The target is the gamma-carboxymuconolactone decarboxylase subunit.

Target sequence: MTIKQTAGRDRLGDFAPEFAHFNDDMLFGENWNNQDIDLKMRCIITVVALMSSGVTDSSLVYHLQNAKNNGVSKKEIAAIITHAAFYVGWPKAWAVFILAKDVWEEKSNKSH

Starting minibinder sequence: QNFIAELSPAQKAQLRTFFQNNRDFFAEVRQDPELREEFQEQADEFYEFNAEANDSPEALRFLRALKQLMDLAAEEPDAEVLRALQ

Folding the sequences together gives this model.
């Protein structure tokens, strides 16, 4: 399934059309569809990178949901965040942990 | 029970890495009663979630030791924590 994203256009298209294009078409439309690493691994890398940077907004929630939808289990995300906590520090890991708990303990967000 | 004492040297080295990478945070936790209470609640919730998510006896032994370390680091000076990890 080819990944397509419109969030850049929907939120920033009028204000920052080139940034929206780079986000939607280059990052998601091309890079996220690159097969050199599988999609599940790309999801995990993205979550850990955002965690390390201290990003805990709706962008992180989106990527946690994306990781769940692409086969990262509750056991796996718990282990990923626990391992990351040893290196990124407790406050950053905890912030992500609480969001992940909400994502994996909610009903599945199946495709509409 | 002393869960840290039951770990292998390699596992204790992993806990030392966790502690050392969080030393400044734990120092802050020890000096601020409100932050300490919040962290202790976080550590409890972290433990409960991970214990529920994981059924491996080895992983649970390590998790218990990690929780014990977090409890110790929240209240004791660095020297006591490092002694426990010898």

All structures and binding effects described here are predicted by computation; none is measured in a laboratory.

Does the mutation F3→Y, in a loop near the binder's N-terminus, make it stick better to the target?

No, predicted binding stays roughly where it was. Neither ring keeps a steady contact with the target, so the added hydroxyl probably has nothing to engage. The starting design remains the reference, the best design so far, on which each trial is built and against which it is judged.

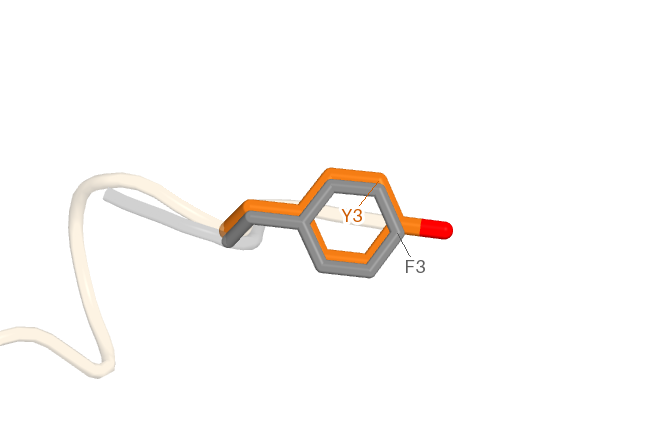
Binder mutation F3→Y, with the old side chain gray and the new one orange; target residues, blue in close-ups, are too distant to appear here. Here and below, any dashes link polar atoms that lie close in one sampled model; the text goes by what most predictions agree on, which may be fewer bonds.

True or false: with Q42→L in helix 2, the binder is predicted to bind less well than the reference.

True, and by a wide margin. The binder's Q42 lies against target W90 and W94 and hydrogen-bonds to W90. Leucine is similar in size but cannot form that bond, which may explain why the variant cannot be placed reliably on the target. Q42 stays.

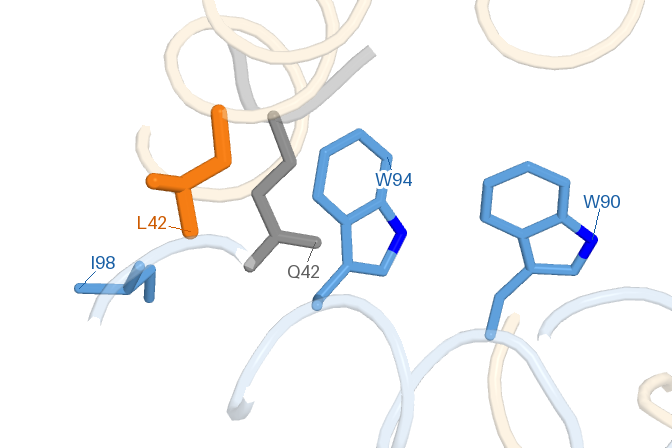
Binder mutation Q42→L beside target W90, W94 and I98.

Does Q42→W, at the same position, compromise recognition of the target?

Yes, predicted recognition is severely compromised. Tryptophan might seem a natural partner for target W90 and W94, yet no convincing complex emerges. Its bulky ring probably cannot reproduce glutamine's fit or hydrogen-bond geometry, and the mutation is dropped.

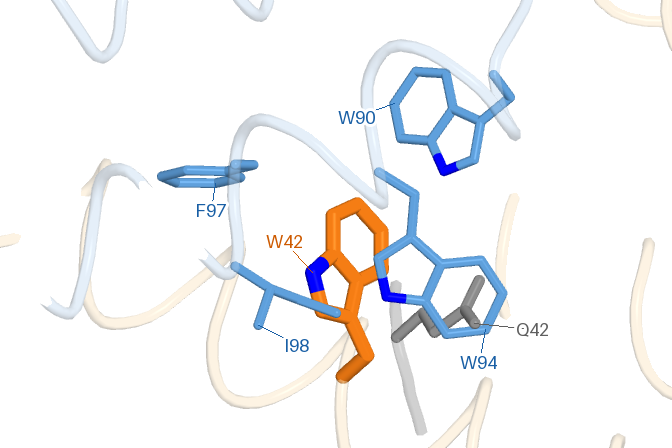
Binder mutation Q42→W with target W90, W94, F97 and I98.

Do F46→M, F49→V and N50→T, all in helix 2, tighten the binder's hold?

No, they make predicted binding far worse and are discarded. In the reference, binder F46 rests on target T82, W90 and F97, binder F49 spans target K74, A78, F97, K101 and E105, and binder N50 hydrogen-bonds to target T82. The variant's placement is uncertain. Removing both rings plausibly hollows out the interface, though no single mutation can be blamed.

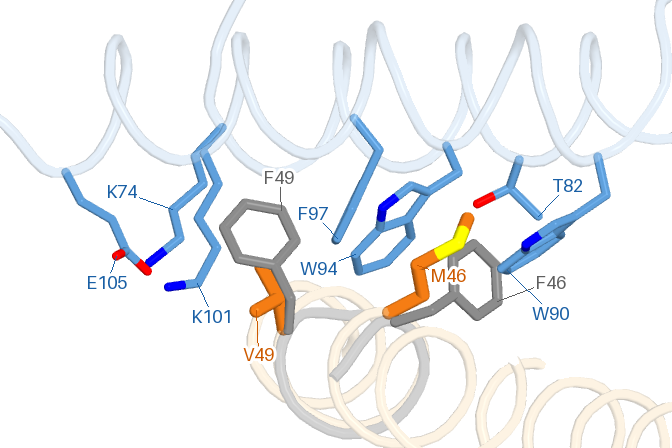
Binder mutations F49→V and F46→M, laid onto the reference pose, with target K74, T82, W90, W94, F97, K101 and E105.

True or false: F49→M in helix 2, with N54→Y and D55→E in the following loop, weakens predicted binding.

True, this variant is expected to bind less well, and the reference stands. Binder M49 retains only target F97 and K101 from the patch that phenylalanine covers. In the loop, faint contacts with target K75 give way to Y54 grazing target A79, while E55 has no lasting partner. Binder F18 also loses target A85. Reduced coverage at position 49 is a likely contributor.

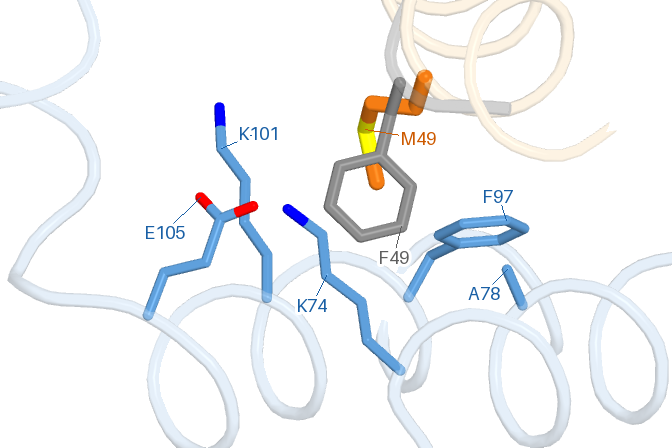
Binder mutation F49→M among target K74, A78, F97, K101 and E105.

Does F18→L in helix 1, together with F49→D and E52→Y in helix 2, compromise recognition?

Yes, the computed loss is large, and none is kept. The mutations remove the binder's F18 ring from target A85, F86 and W90 and replace the broad F49 ring with a small charged group. Losing binder E52 could ease repulsion from target E105, but with no dependable structure, any such benefit is hidden.

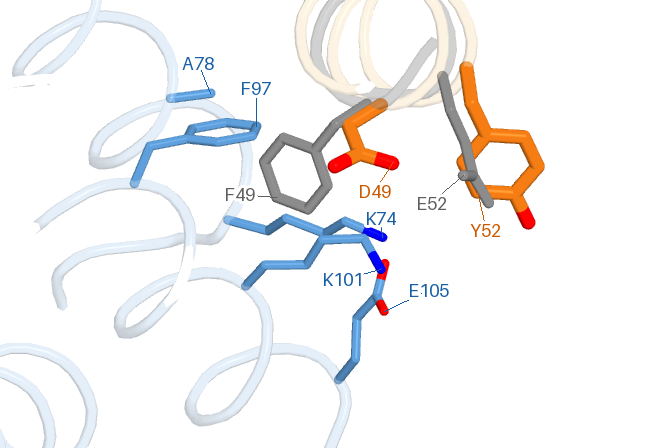
Binder mutations F49→D and E52→Y, laid onto the reference pose, with target K74, A78, F97, K101 and E105.

Would Q14→N, F18→I and N22→D in helix 1 help the binder stick?

No, modelled binding is far worse, with no clear docking arrangement, so the reference stays. Binder Q14 only brushes target F86, but F18 sits against that ring, and binder N22 meets target G89 and hydrogen-bonds to the backbone of target W90. Isoleucine gives up aromatic surface, while aspartate lacks the amide's hydrogen-bond donor and adds a charge. Either could be costly.

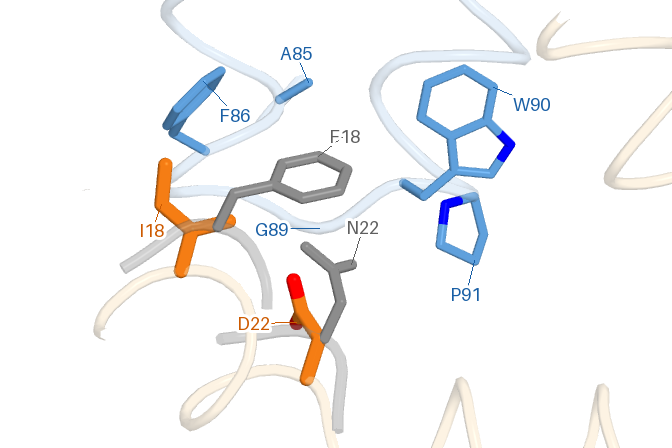
Binder mutations F18→I and N22→D, laid onto the reference pose, with target A85, F86, G89, W90 and P91.

True or false: with Q42→F in helix 2, predicted binding falls below that of the reference.

True, it falls far below, and the binder's position becomes uncertain. Leucine, tryptophan and phenylalanine all fare badly here as single mutations. This suggests that the site beside target W90 and W94, aromatic as it is, favors a slender side chain with a polar tip. Q42 is retained.

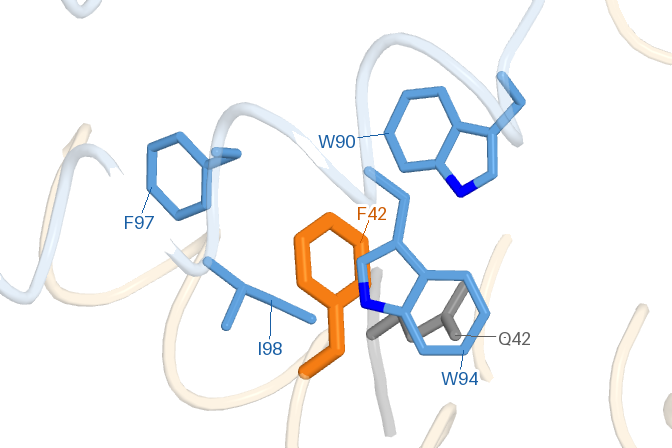
Binder mutation Q42→F with target W90, W94, F97 and I98.

Does E45→F in helix 2 impair recognition of the target?

Yes, predicted recognition suffers, so E45 stays. This binder glutamate lies along target W94 and K101 and forms a salt bridge with the lysine. Phenylalanine cannot pair with the charge in that way, a plausible cause of the loss, although the variant's structure is too uncertain to show what the ring does.

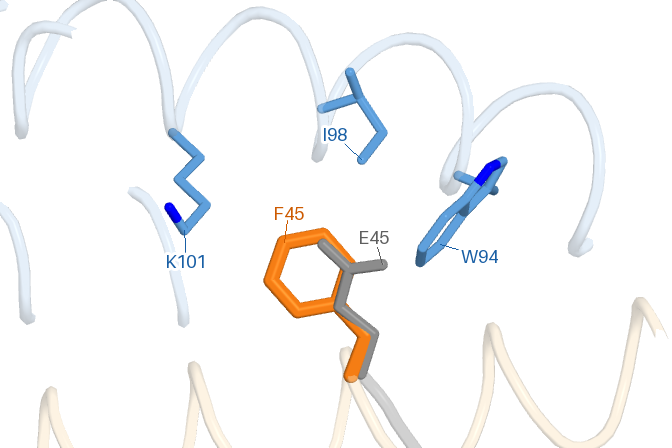
Binder mutation E45→F near target W94, I98 and K101.

Does Q14→E in helix 1 make the binder stick better?

Yes, it improves predicted binding, and the E14 design becomes the reference. Both glutamine and glutamate merely skim target F86. Elsewhere, binder N54 settles against target K75, while binder Q42 loses its close packing with target W90. These small shifts do not clearly explain the gain.

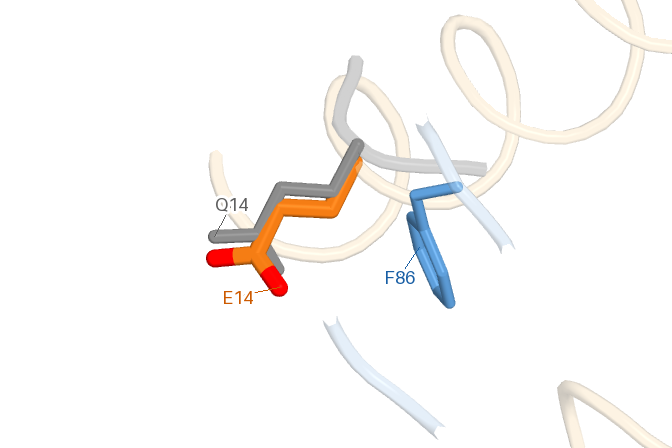
Binder mutation Q14→E beside target F86.

True or false: with F25→H in helix 1 and N50→T in helix 2, the binder is expected to lose some of its hold.

True, predicted binding is weaker, and the pair is set aside. Binder H25 keeps phenylalanine's contacts with target W90 and P91, but T50 hardly reaches target T82, to which N50 hydrogen-bonds. Target K75 gains a salt bridge with binder D55 and loses its contact with binder N54. The missing hydrogen bond may matter most, though the trial does not separate the mutations.

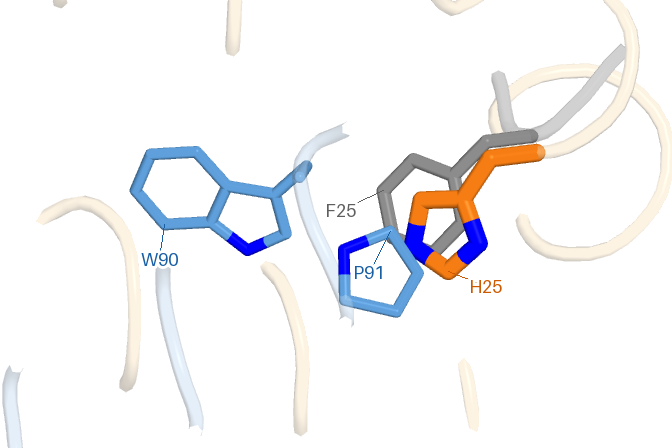
Binder mutation F25→H against target W90 and P91.

Do T17→V, N50→L and M70→Y, in helices 1, 2 and 3 respectively, compromise recognition?

Yes, predicted recognition drops sharply, and all are discarded. In the reference, binder T17 touches target Y87, binder N50 bonds to target T82, and binder M70 leans on target W90. The variant yields no trustworthy complex. Leucine cannot supply the hydrogen bond and tyrosine may crowd W90, but both explanations are inferences.

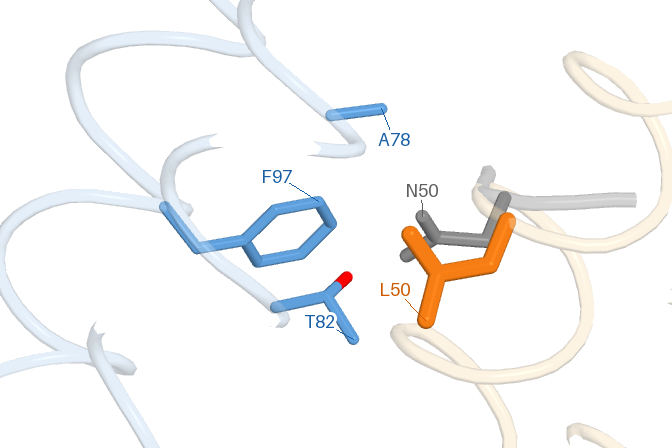
Binder mutation N50→L with target A78, T82 and F97.

Does pairing F46→W with N50→T in helix 2 give the binder a better grip?

Yes, computed binding improves, and both join E14 in the reference. Where binder F46 touches target T82 and W90 in the preceding reference, W46 also reaches target F97 and hydrogen-bonds to T82. Binder T50 gives up asparagine's bond to T82 and rests on target A78. Binder N22 gains a bond to the backbone of target A85 and binder Q42 regains its packing with W90, while binder N54 leaves target K75.

Tryptophan's ring NH appears to take over the bond to T82. That could explain why N50→T is acceptable here and not in the earlier pairing.

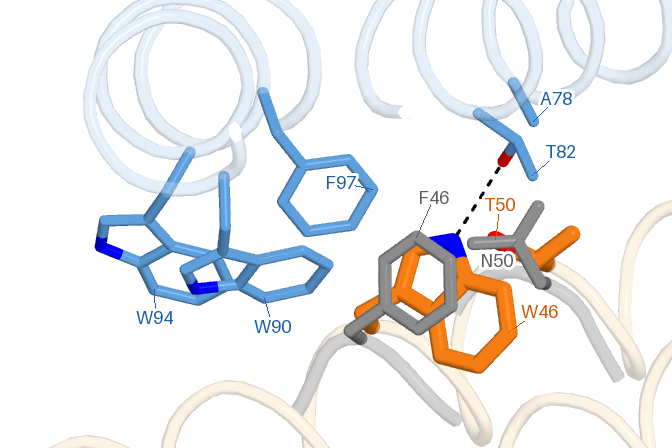
Binder mutations F46→W and N50→T with target A78, T82, W90, W94 and F97.

True or false: E14→M in helix 1, with W46→F and F49→V in helix 2, lowers predicted affinity.

True, and greatly, so the reference is unchanged. No bound arrangement is well supported. With threonine at binder position 50, restoring F46 probably leaves target T82 without its hydrogen-bond partner, and valine is unlikely to stretch from target K74 to E105 as binder F49 does. The favorable E14 is lost too, so the causes are entangled.

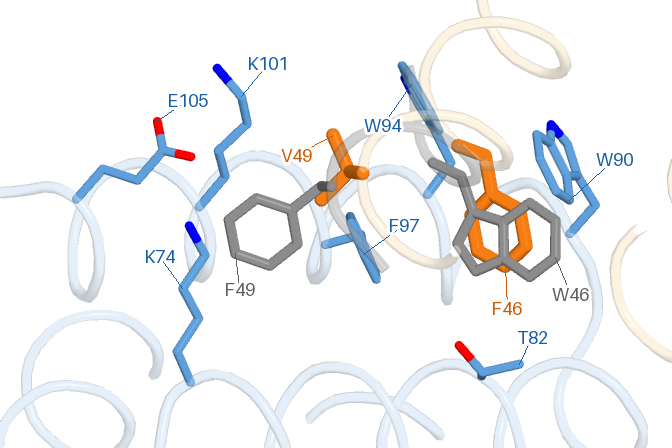
Binder mutations W46→F and F49→V with target K74, T82, W90, W94, F97, K101 and E105.

Is recognition compromised by T17→I and F25→H in helix 1, plus A43→V in helix 2?

No, predicted recognition improves, and all three enter the reference. The partners stay the same: binder I17 meets target Y87, binder H25 lies against target W90 and P91, and binder V43 just grazes W90. Isoleucine and valine may bury a little more nonpolar surface, but the contacts do not settle the cause. Since F25→H appears in both a loss and a gain, its own effect is unclear.

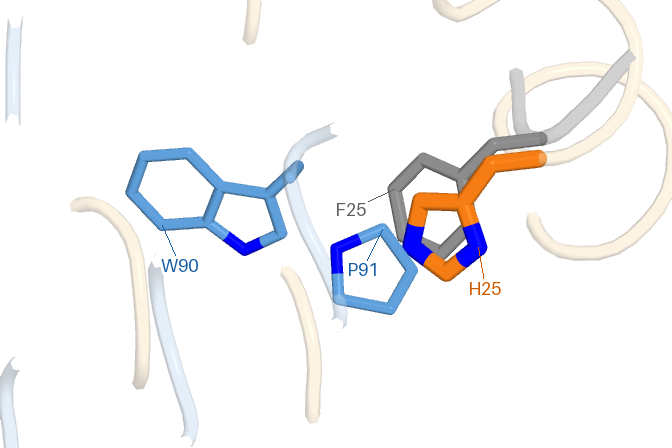
Binder mutation F25→H beside target W90 and P91.

Does A65→G in helix 3 make the binder hold on more firmly?

No, modelled binding is about the same, and A65 stays. Neither residue has a lasting contact with the target. Glycine can loosen a helix, and binder L15 does lose touch with target F86, but at no evident cost.

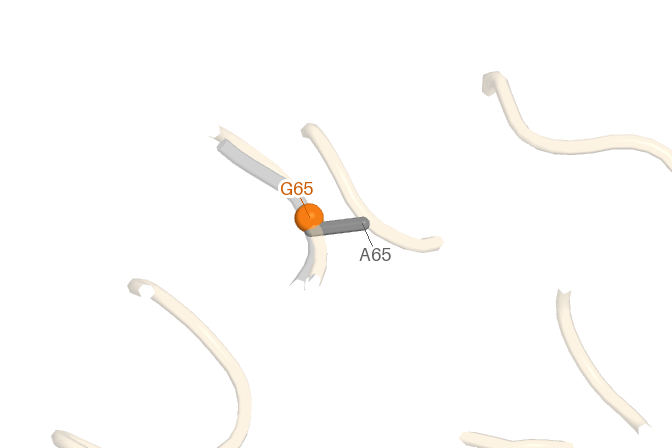
Binder mutation A65→G, with no target residue near enough to draw.

True or false: with H25→L in helix 1 and V43→L and T50→L in helix 2, predicted binding is weaker than the reference's.

True, it is much weaker, and the leucines are rejected. Binder L25 still meets target W90 and P91, L43 sits more closely against W90, and L50 touches target T82 as well as A78. Binder A53 loses target K75, which hardly explains so large a drop. The added bulk may strain the fit; extra hydrophobic contact is no guarantee of a better design.

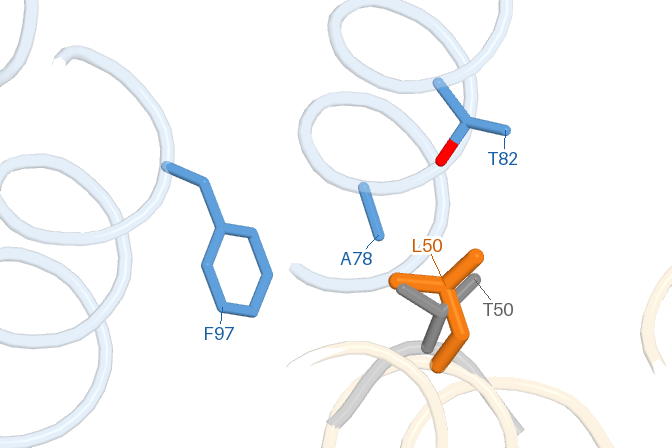
Binder mutation T50→L with target A78, T82 and F97.

Do F18→Y and N22→F in helix 1, with W46→L in helix 2, disrupt recognition?

Yes, predicted recognition is far poorer, the binder has no reliable placement, and none is kept. Tyrosine adds a hydroxyl where binder F18 meets target A85 and F86. Phenylalanine cannot replace the bond from binder N22 to the target's W90 backbone, and leucine offers neither the broad ring of W46 nor its bond to target T82. Any of these could contribute.

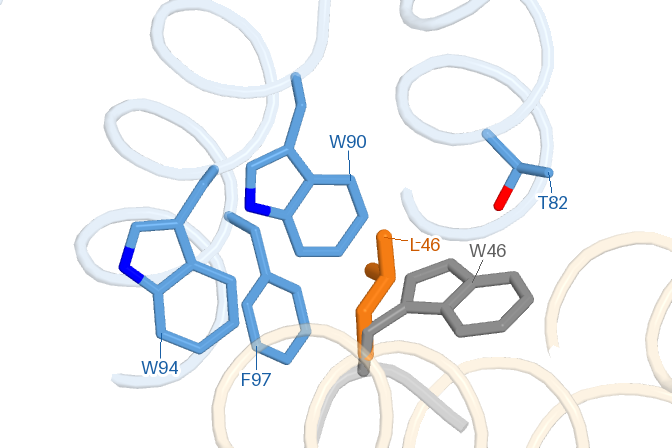
Binder mutation W46→L with target T82, W90, W94 and F97.

Does H25→L in helix 1, combined with F49→D and E52→H in helix 2, make the binder stick better?

No, predicted binding is far worse, and the reference stands. Binder L25 keeps target W90 and P91, and binder F18 gains contact with W90. Binder D49 touches target F97 and forms a salt bridge with target K101, but loses target K74 and A78 and sits near the like-charged target E105. Binder H52 lacks the salt bridge that E52 makes with K74 in the reference. Binder T50 also loses A78, and binder A53 loses target K74 and K75, suggesting that this end of helix 2 comes loose.

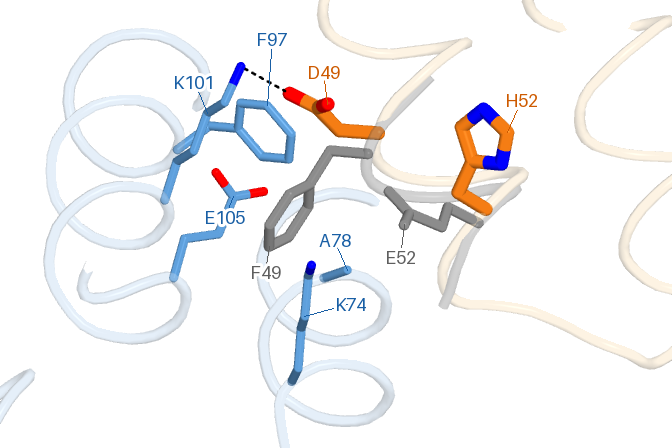
Binder mutations F49→D and E52→H with target K74, A78, F97, K101 and E105.

Which design comes out best overall?

It is the one carrying Q14→E, T17→I, F25→H, A43→V, F46→W and N50→T. It is predicted to bind far better than the starting design, and its interface is modelled with confidence.

Final sequence: QNFIAELSPAQKAELRIFFQNNRDHFAEVRQDPELREEFQEQVDEWYEFTAEANDSPEALRFLRALKQLMDLAAEEPDAEVLRALQ

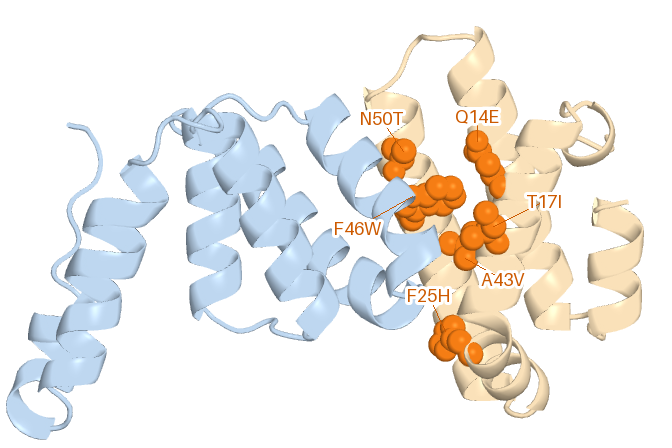
The whole final complex, with the target pale blue, the binder pale orange and the side chains that differ from the start as orange spheres.

What, then, does this target want from a binder?

The predictions favor broad nonpolar coverage combined with well-placed polar groups. On binder helix 2, that means glutamine at 42 to hydrogen-bond with target W90, glutamate at 45 to pair with target K101, and phenylalanine at 49 to cover target F97 and its neighbors, although position 49 is only ever changed alongside others. Target T82 appears to need a hydrogen-bond partner, supplied by binder N50 or, in the better designs, by W46 accompanied by T50.

On helix 1, the favored design keeps F18 against target F86, with N21 and N22 bonding to the target's backbone. Binder L15, F62 and L66 add nonpolar contact around target F86, as binder H25, F39 and M70 do around target W90. At the margins, binder E14 helps on its own for unclear reasons, while I17, H25 and V43 are supported only as a group.

The predictions argue against hydrophobic replacements for binder Q42, phenylalanine in place of E45, and combinations that shrink the rings at 18, 46 or 49, remove the amide at 22, leave target T82 unpaired, or put leucine at binder positions 25, 43 and 50 together.